Shaping a minibinder against a bacterial CheW-like domain

The target is a bacterial protein containing a CheW-like domain, a fold familiar from chemotaxis signalling. The site lies mostly on beta strands, with a short helical stretch and loops alongside, and mixes hydrophobic and charged side chains.

The target sequence is: MKMSVIFEVGALNCALPQREIKEILAMPSLVLPPGMPAILAGFVKLEDQYLPVVDLGRVFQQSPQPLTIDQHLLRLAHHPWLCLVNRVLDLAQLSEPVPVNPGHSFNNCVSGLSSYQGCEIALLEISQLLLQEERLRMVALQEILQARLSDLAPESP

We start from a 67-residue binder that meets the site with its second and third helices: MFKEIIKNMNKEELERLAEEYIEKSRELFRIIKDGDFDLEKQRELFRKLHQINEEIDEIWEELKRFQ

This is the structural model for those sequences.
Amino acid sequence: MKMSVIFEVGALNCALPQREIKEILAMPSLVLPPGMPAILAGFVKLEDQYLPVVDLGRVFQQSPQPLTIDQHLLRLAHHPWLCLVNRVLDLAQLSEPVPVNPGHSFNNCVSGLSSYQGCEIALLEISQLLLQEERLRMVALQEILQARLSDLAPESP
Amino acid sequence: MFKEIIKNMNKEELERLAEEYIEKSRELFRIIKDGDFDLEKQRELFRKLHQINEEIDEIWEELKRFQ
């Protein structure tokens, strides 16, 4: 049993254990460098650090949607990036998930299914959200952005 | 200190405490979700939320004594 944050990604209701989430941010302005992996929405500057923002709708291969002010970022506690989600719904106690057929999960990033208030909830496995190539490209872009900030002297919005 | 307090509780007391803490956690989350707080305040509230949920986990672990 785990207290989990429940959120929308397109037509899906998803969850992560609350312990995996460091903070929830209202949708900020994003920096859009050229050459981003398709799954990135952009980068956000927090303090003096650029962090990549992964669009979970793109990870789940949903139709592209315009960014809206109703969207939120989930800053992850144990990974150096954030998830873009459409709407944060609730915090609730979820029981052990029912296993899913691997051929029917989105990129194997759904570890199981649960139910909340009559709705099916997809439990996500953070370690399965990104391909290794995507992770390496994110790190490379983050380093480029950080280096440019250092060369141009400190700047803040 | 929280662990010491709960280890002497019976099953019924632990279940009641879990229900109380779950409701506190959900209420704080609603405040966080619905509020318009700056980043520093948001982080403070989320730290409190994390602490409550850690305590819930400890209560659930202690309830295993009665399985």

Every structure and effect here comes from a prediction model, not a measurement, and real binding may differ.

We begin in helix 2 with Ile22→Thr + Lys33→Tyr. What this produces is much weaker predicted binding. The binder's Ile22 rests on target Met3, and its Lys33 on target Val88 and Leu89. The variant has no reliable pose, so we cannot say which change matters.

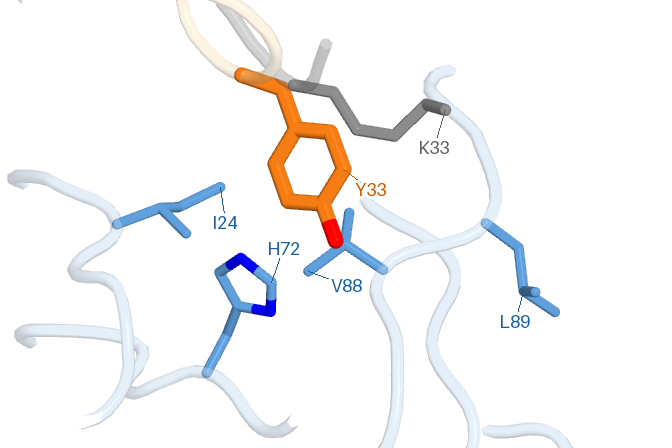
Lys33→Tyr near target Ile24, His72, Val88 and Leu89, with the old side chain gray, the new one orange and target residues blue. Dashes in these pictures mark polar contacts in a single prediction; some don't hold up in repeat predictions, and the text doesn't count them.

The predicted effect of Arg43→His + Phe46→Leu + Asn53→Ile + Ile56→Val, all in helix 3, is a large reduction in binding. These mutations replace an arginine paired with target Glu23 and Glu47, a ring lying across target residues 21 to 24, and a hydrogen-bond partner for target Gln18. Again the placement is too uncertain to interpret.

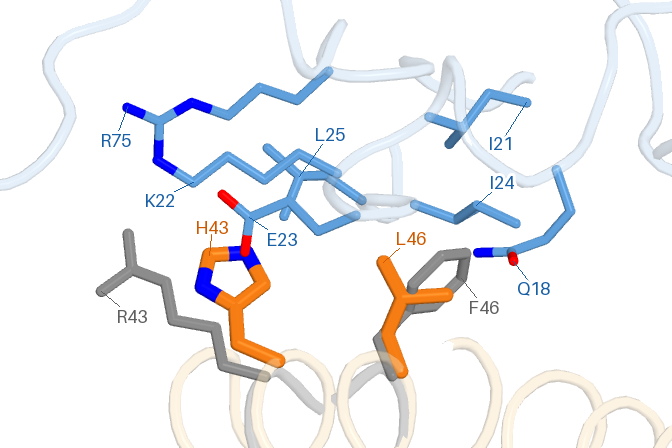
Phe46→Leu and Arg43→His, overlaid on the earlier pose, near target Gln18, Ile21 to Leu25, and Arg75.

Binding under Asp57→Tyr, further along helix 3, is predicted to be impaired. The aspartate has no stable partner, whereas the tyrosine lies against target Lys2 and Arg19 and hydrogen-bonds to the Met3 backbone. These added contacts do not explain the decline.

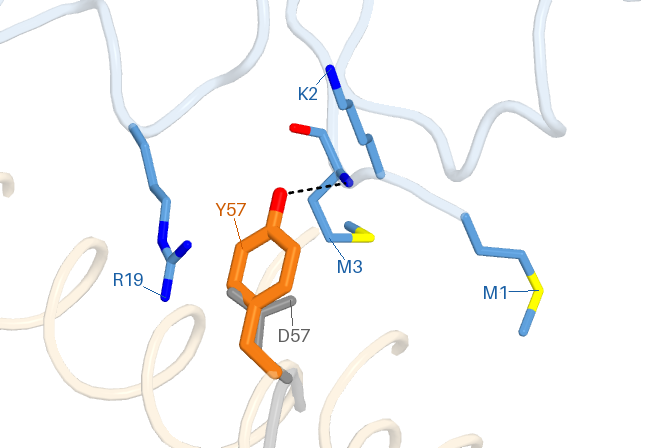
Asp57→Tyr beside target Met1, Lys2, Met3 and Arg19.

Gln42→Asn in the binder's helix 3 produces much tighter predicted binding, and becomes the running best. The shorter amide actually loses a hydrogen bond to the target's Ile24 backbone. However, binder Phe37 now settles on target Ile24 and Leu25, and binder Lys33 bonds to the target's Leu89 backbone. The benefit may therefore come from how the neighbors resettle.

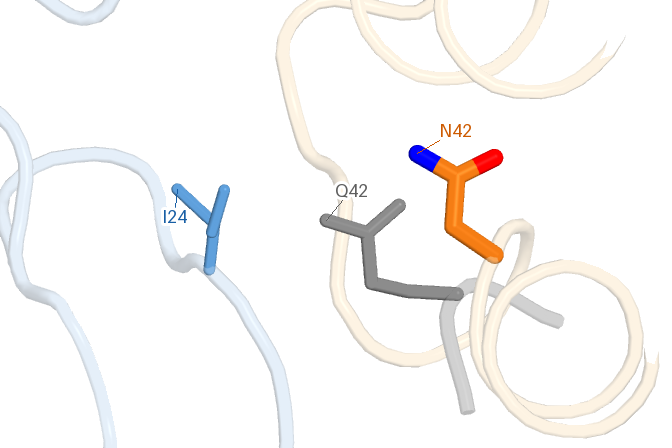
Gln42→Asn beside target Ile24.

Relative to the running best, Asp36→Asn + Leu39→Arg + Phe46→Asn + Asp57→Tyr is predicted to favor complex formation, and we keep all four. Binder Arg39 forms salt bridges with target Glu23 and Glu47, an acidic pair that leucine cannot neutralize, though it also approaches target Arg75. Binder Asn46 bonds to the target's Ile24 backbone, whose polar groups suit an amide. In the binder's loop, Asn36 meets target Ala26, while Tyr57 repeats its earlier contacts. No single mutation can take the credit.

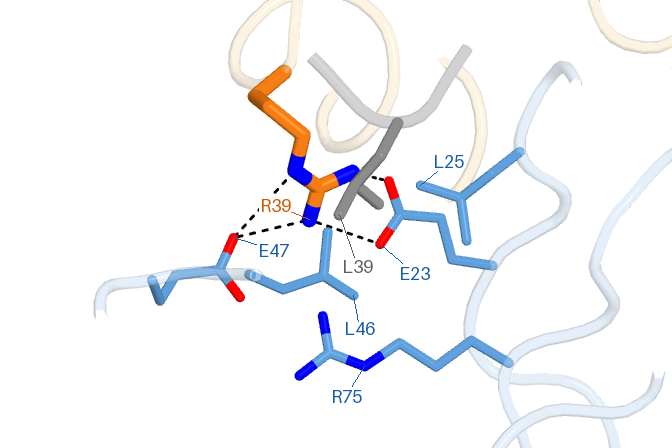
Leu39→Arg, with the old binder overlaid on the new pose, near target Glu23, Leu25, Leu46, Glu47 and Arg75.

What Ser25→Phe + Tyr57→Gln produces in the model is much weaker binding. The new helix 2 ring reaches target Met3, Gln18 and Leu91, but the glutamine gives up the tyrosine's packing and backbone bond. Binder Ile22 also leaves target Met3, so crowding by the ring may contribute.

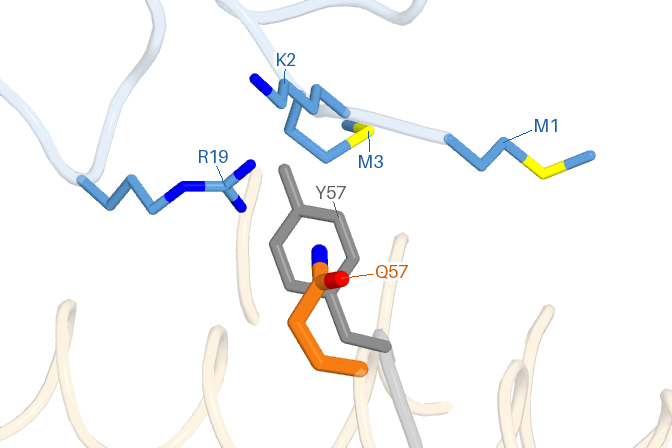
Tyr57→Gln near target Met1, Lys2, Met3 and Arg19.

The computed effect of Lys33→Arg + Asn53→Val on binding is an improvement, and both join the running best. Binder Arg33 keeps a backbone bond to target His72 and packing on Val88, and adds a hydrogen bond to the Leu89 backbone. Binder Val53 gives up a hydrogen bond to target Gln18 but still lies against it and Met3. A nonpolar group plausibly suits that methionine, though either mutation could be responsible.

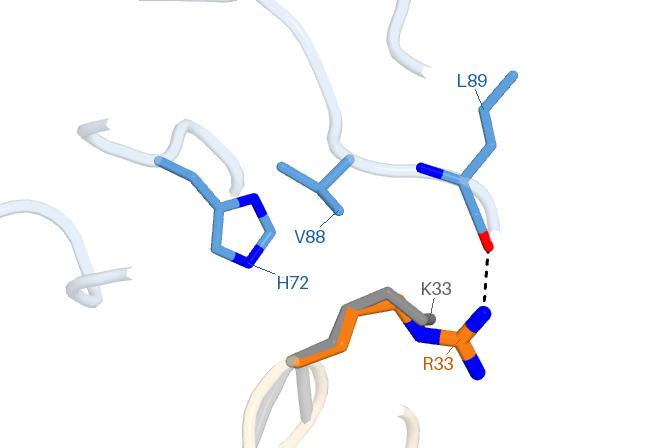
Lys33→Arg beside target His72, Val88 and Leu89.

Binding under Arg26→Ile, in helix 2, is predicted to be roughly preserved, and we retain arginine. Its salt bridge to target Asp90 and hydrogen bonds to Tyr116 and the Leu91 backbone give way to simple packing on Leu91. Binder Arg30 takes over the salt bridge, which may compensate.

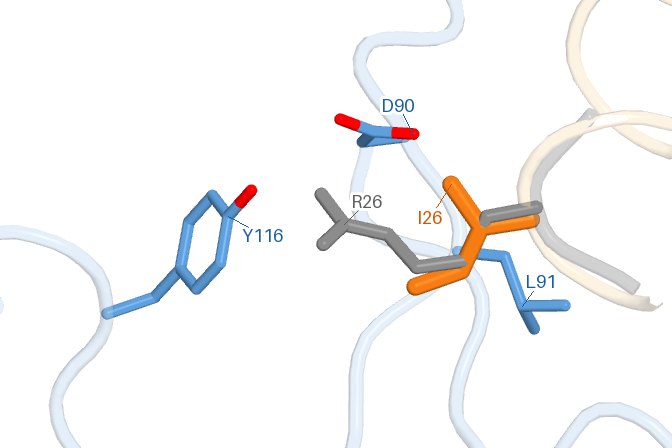
Arg26→Ile near target Asp90, Leu91 and Tyr116.

Ile22→Gln + His50→Thr in the binder produces far looser modelled binding. The isoleucine packs against target Met3 and Gln93, while the histidine, in helix 3, hydrogen-bonds to target Gln18 and the backbones of Ile21 and Lys22. With both replaced, the binder adopts a different pose, suggesting that one or both help position it.

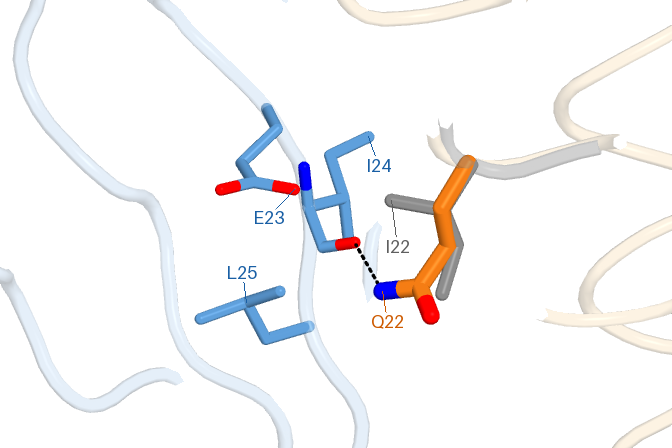
Ile22→Gln, with the old binder overlaid on the new pose, near target Glu23, Ile24 and Leu25.

Relative to the running best, Phe29→Tyr + Tyr57→Lys is predicted to disfavor the complex strongly. Binder Phe29, in helix 2, sits among target Val5, Ile24, Val88, Asp90 and Leu91. Tyrosine keeps these neighbors and bonds to the Asp90 backbone, but a hydroxyl may be costly in so hydrophobic a spot. Binder Lys57 finds no lasting partner, perhaps repelled by target Lys2 and Arg19.

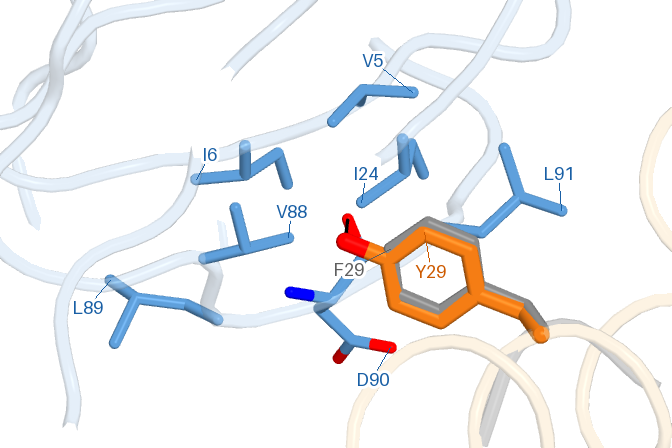
Phe29→Tyr among target Val5, Ile6, Ile24 and Val88 to Leu91.

What Arg26→Ala + Arg43→Tyr + Glu54→Thr + Tyr57→Gln produces is weaker predicted binding. The first three remove salt bridges to target Asp90, Glu47 and Arg19, respectively, and the glutamine only grazes target Met1 and Lys2. The losses probably add up.

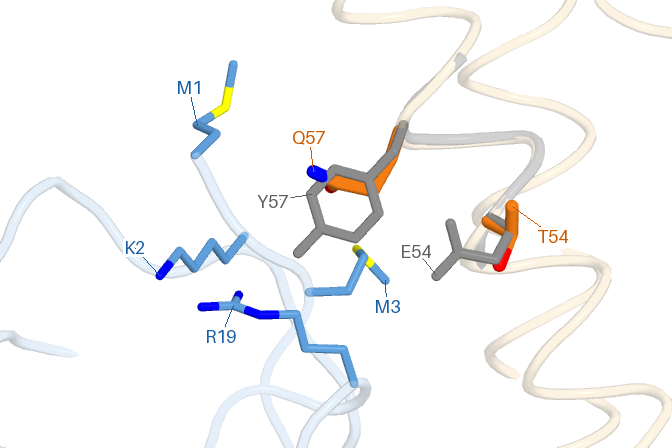
Tyr57→Gln and Glu54→Thr near target Met1, Lys2, Met3 and Arg19.

The expected effect of Ile22→Leu + Arg33→Ser + Asn36→Gln + Ile56→Asn on binding is a large reduction. Binder Ser33 keeps the backbone bond to target His72, which needs no particular side chain, but no longer reaches Val88 or Leu89. Binder Gln36 leaves target Ala26, and although Leu22 stays on target Met3, binder Asn56 and Trp60 lose touch with it. Thinner hydrophobic packing is a plausible cause.

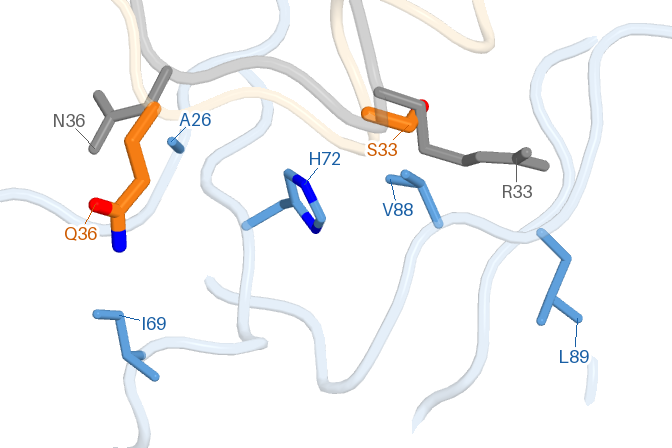
Arg33→Ser and Asn36→Gln near target Ala26, Ile69, His72, Val88 and Leu89.

Binding under Ile56→Val + Tyr57→Glu is predicted to stay about level, so the running best stands. The valine still packs on target Met3, and the glutamate keeps the hydrogen bond to its backbone. An aromatic ring at binder position 57 thus seems dispensable here.

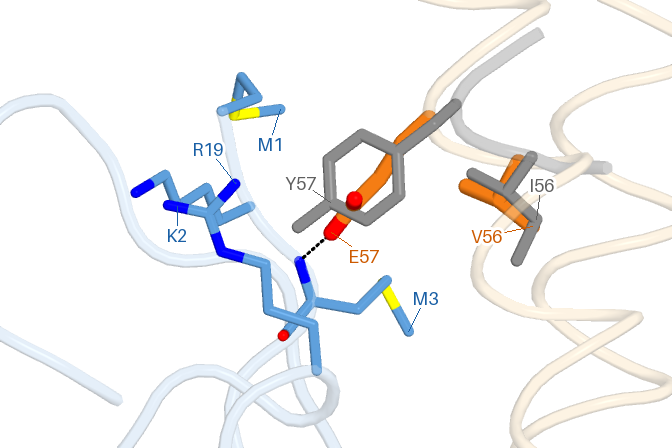
Tyr57→Glu and Ile56→Val beside target Met1, Lys2, Met3 and Arg19.

Asn36→Gly + Arg39→Leu + Asn42→Gln + Tyr57→Asp in the binder produces much looser predicted binding. Leucine packs on target Leu25 and Leu46 but leaves Glu23 and Glu47 without Arg39's charge. Binder Gln42 loses the hydrogen bonds that Asn42 by now makes to target Glu23 and the Ile24 backbone. Neither the glycine nor the aspartate holds a contact.

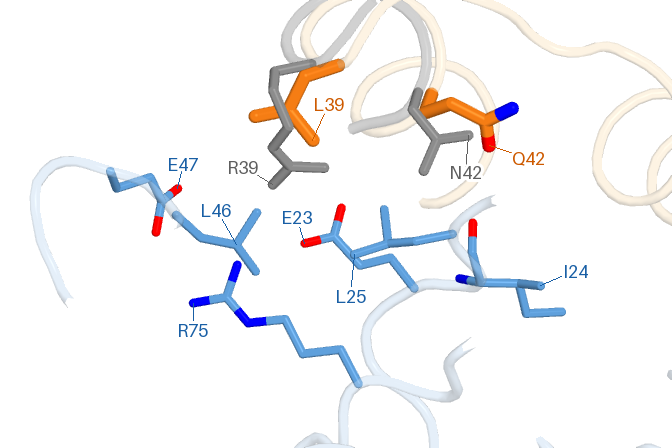
Arg39→Leu and Asn42→Gln near target Glu23, Ile24, Leu25, Leu46, Glu47 and Arg75.

Relative to the running best, Ile22→Phe + Ser25→Thr + Arg33→Lys + Asn36→Trp is predicted to disfavor complex formation. The phenylalanine keeps target Met3 but loses Gln93, and the lysine lacks the bond to the target's Leu89 backbone. The threonine and tryptophan gain no new partners, so their extra bulk appears to buy little.

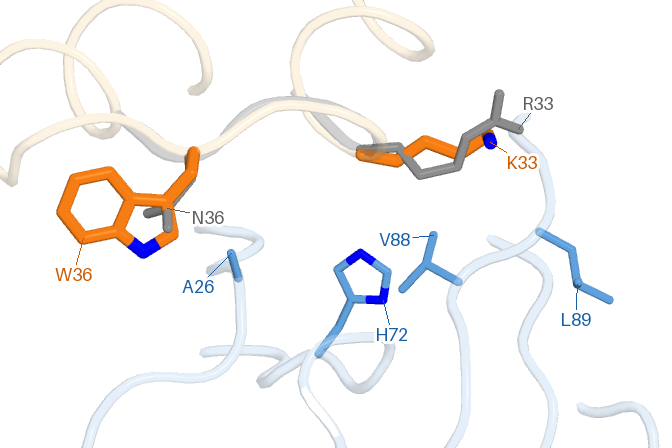
Arg33→Lys and Asn36→Trp near target Ala26, His72, Val88 and Leu89.

What Phe29→Tyr + Glu54→Gln produces is much weaker computed binding, with no dependable pose. The glutamine removes the charge that pairs with target Arg19. Both variants carrying binder Tyr29 fare poorly, which casts suspicion on the hydroxyl, although neither tests it alone.

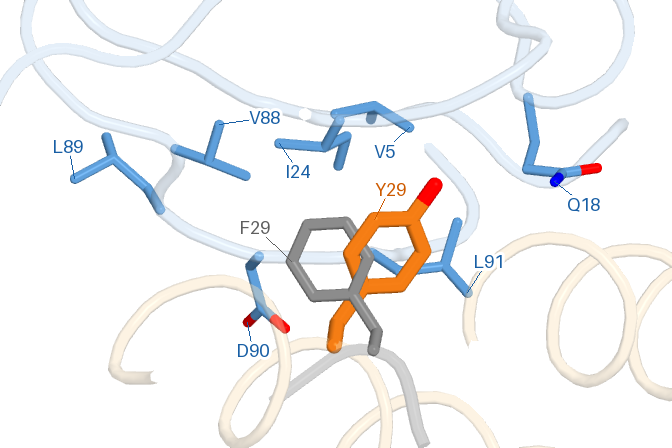
Phe29→Tyr near target Val5, Gln18, Ile24 and Val88 to Leu91.

The predicted effect of Arg39→Thr + Asn46→Val on binding is a large reduction. The short, neutral threonine only brushes target Glu23 and Glu47. The valine touches target Lys22, but its side chain cannot hydrogen-bond to the Ile24 backbone. Binder Asn42 also loses target Glu23, suggesting that these polar contacts support one another.

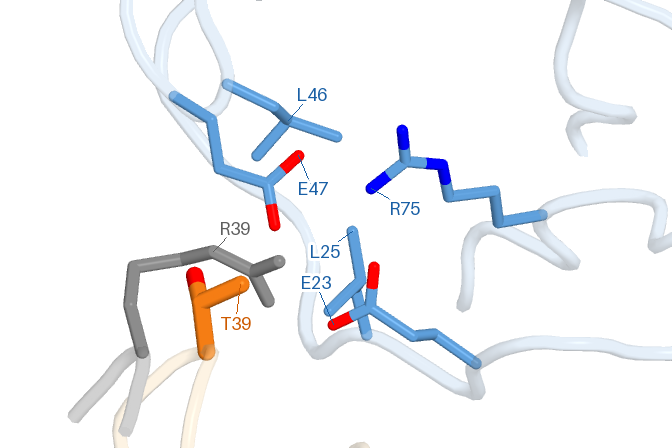
Arg39→Thr near target Glu23, Leu25, Leu46, Glu47 and Arg75.

Binding under Arg26→Asn + Arg33→Lys + Arg43→Lys + Asn46→His is predicted to be impaired. The histidine preserves the bond to the target's Ile24 backbone. However, binder Asn26 loses target Asp90 and Tyr116, Lys33 loses target His72 and Val88, and Lys43 loses target Glu47. Keeping a positive charge, it seems, need not keep arginine's contacts.

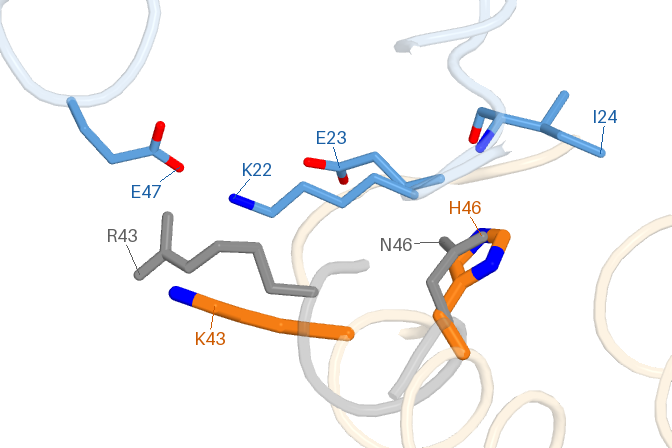
Asn46→His and Arg43→Lys near target Lys22, Glu23, Ile24 and Glu47.

The best design overall therefore carries Lys33→Arg + Asp36→Asn + Leu39→Arg + Gln42→Asn + Phe46→Asn + Asn53→Val + Asp57→Tyr. It has a confidently modelled interface and is predicted to bind far better than the start.

Its sequence is: MFKEIIKNMNKEELERLAEEYIEKSRELFRIIRDGNFDREKNRELNRKLHQIVEEIYEIWEELKRFQ

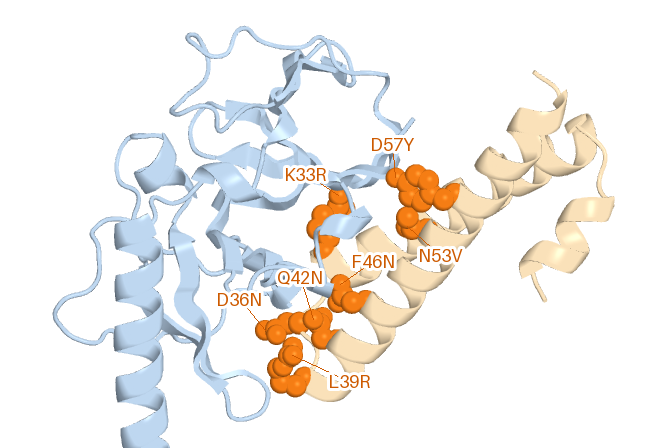
The final complex, with the target pale blue, the binder pale orange and side chains that differ from the start as orange spheres.

So what does this target want? The predictions favor hydrophobic cover in two places: binder Phe29 among target Val5, Ile24, Val88 and Leu91, and binder Ile22, Val53, Ile56 and Trp60 around target Met3. They favor binder Arg39 and Arg43 facing the target's acidic pair, Glu23 and Glu47, and binder Glu54 facing target Arg19. They also favor side chains that hydrogen-bond to target backbone: binder Arg33, Asn42, Asn46, His50, and tyrosine or glutamate at 57. Binder position 26 accepts isoleucine, and 56 appears to accept valine.

The predictions lean against glutamine at binder position 42, a hydroxyl on the ring at 29, polar replacements at 22 or 56, and losing the charge at 39. Most of these come from combined mutations, so they remain inferences, and even an added contact does not guarantee better predicted binding.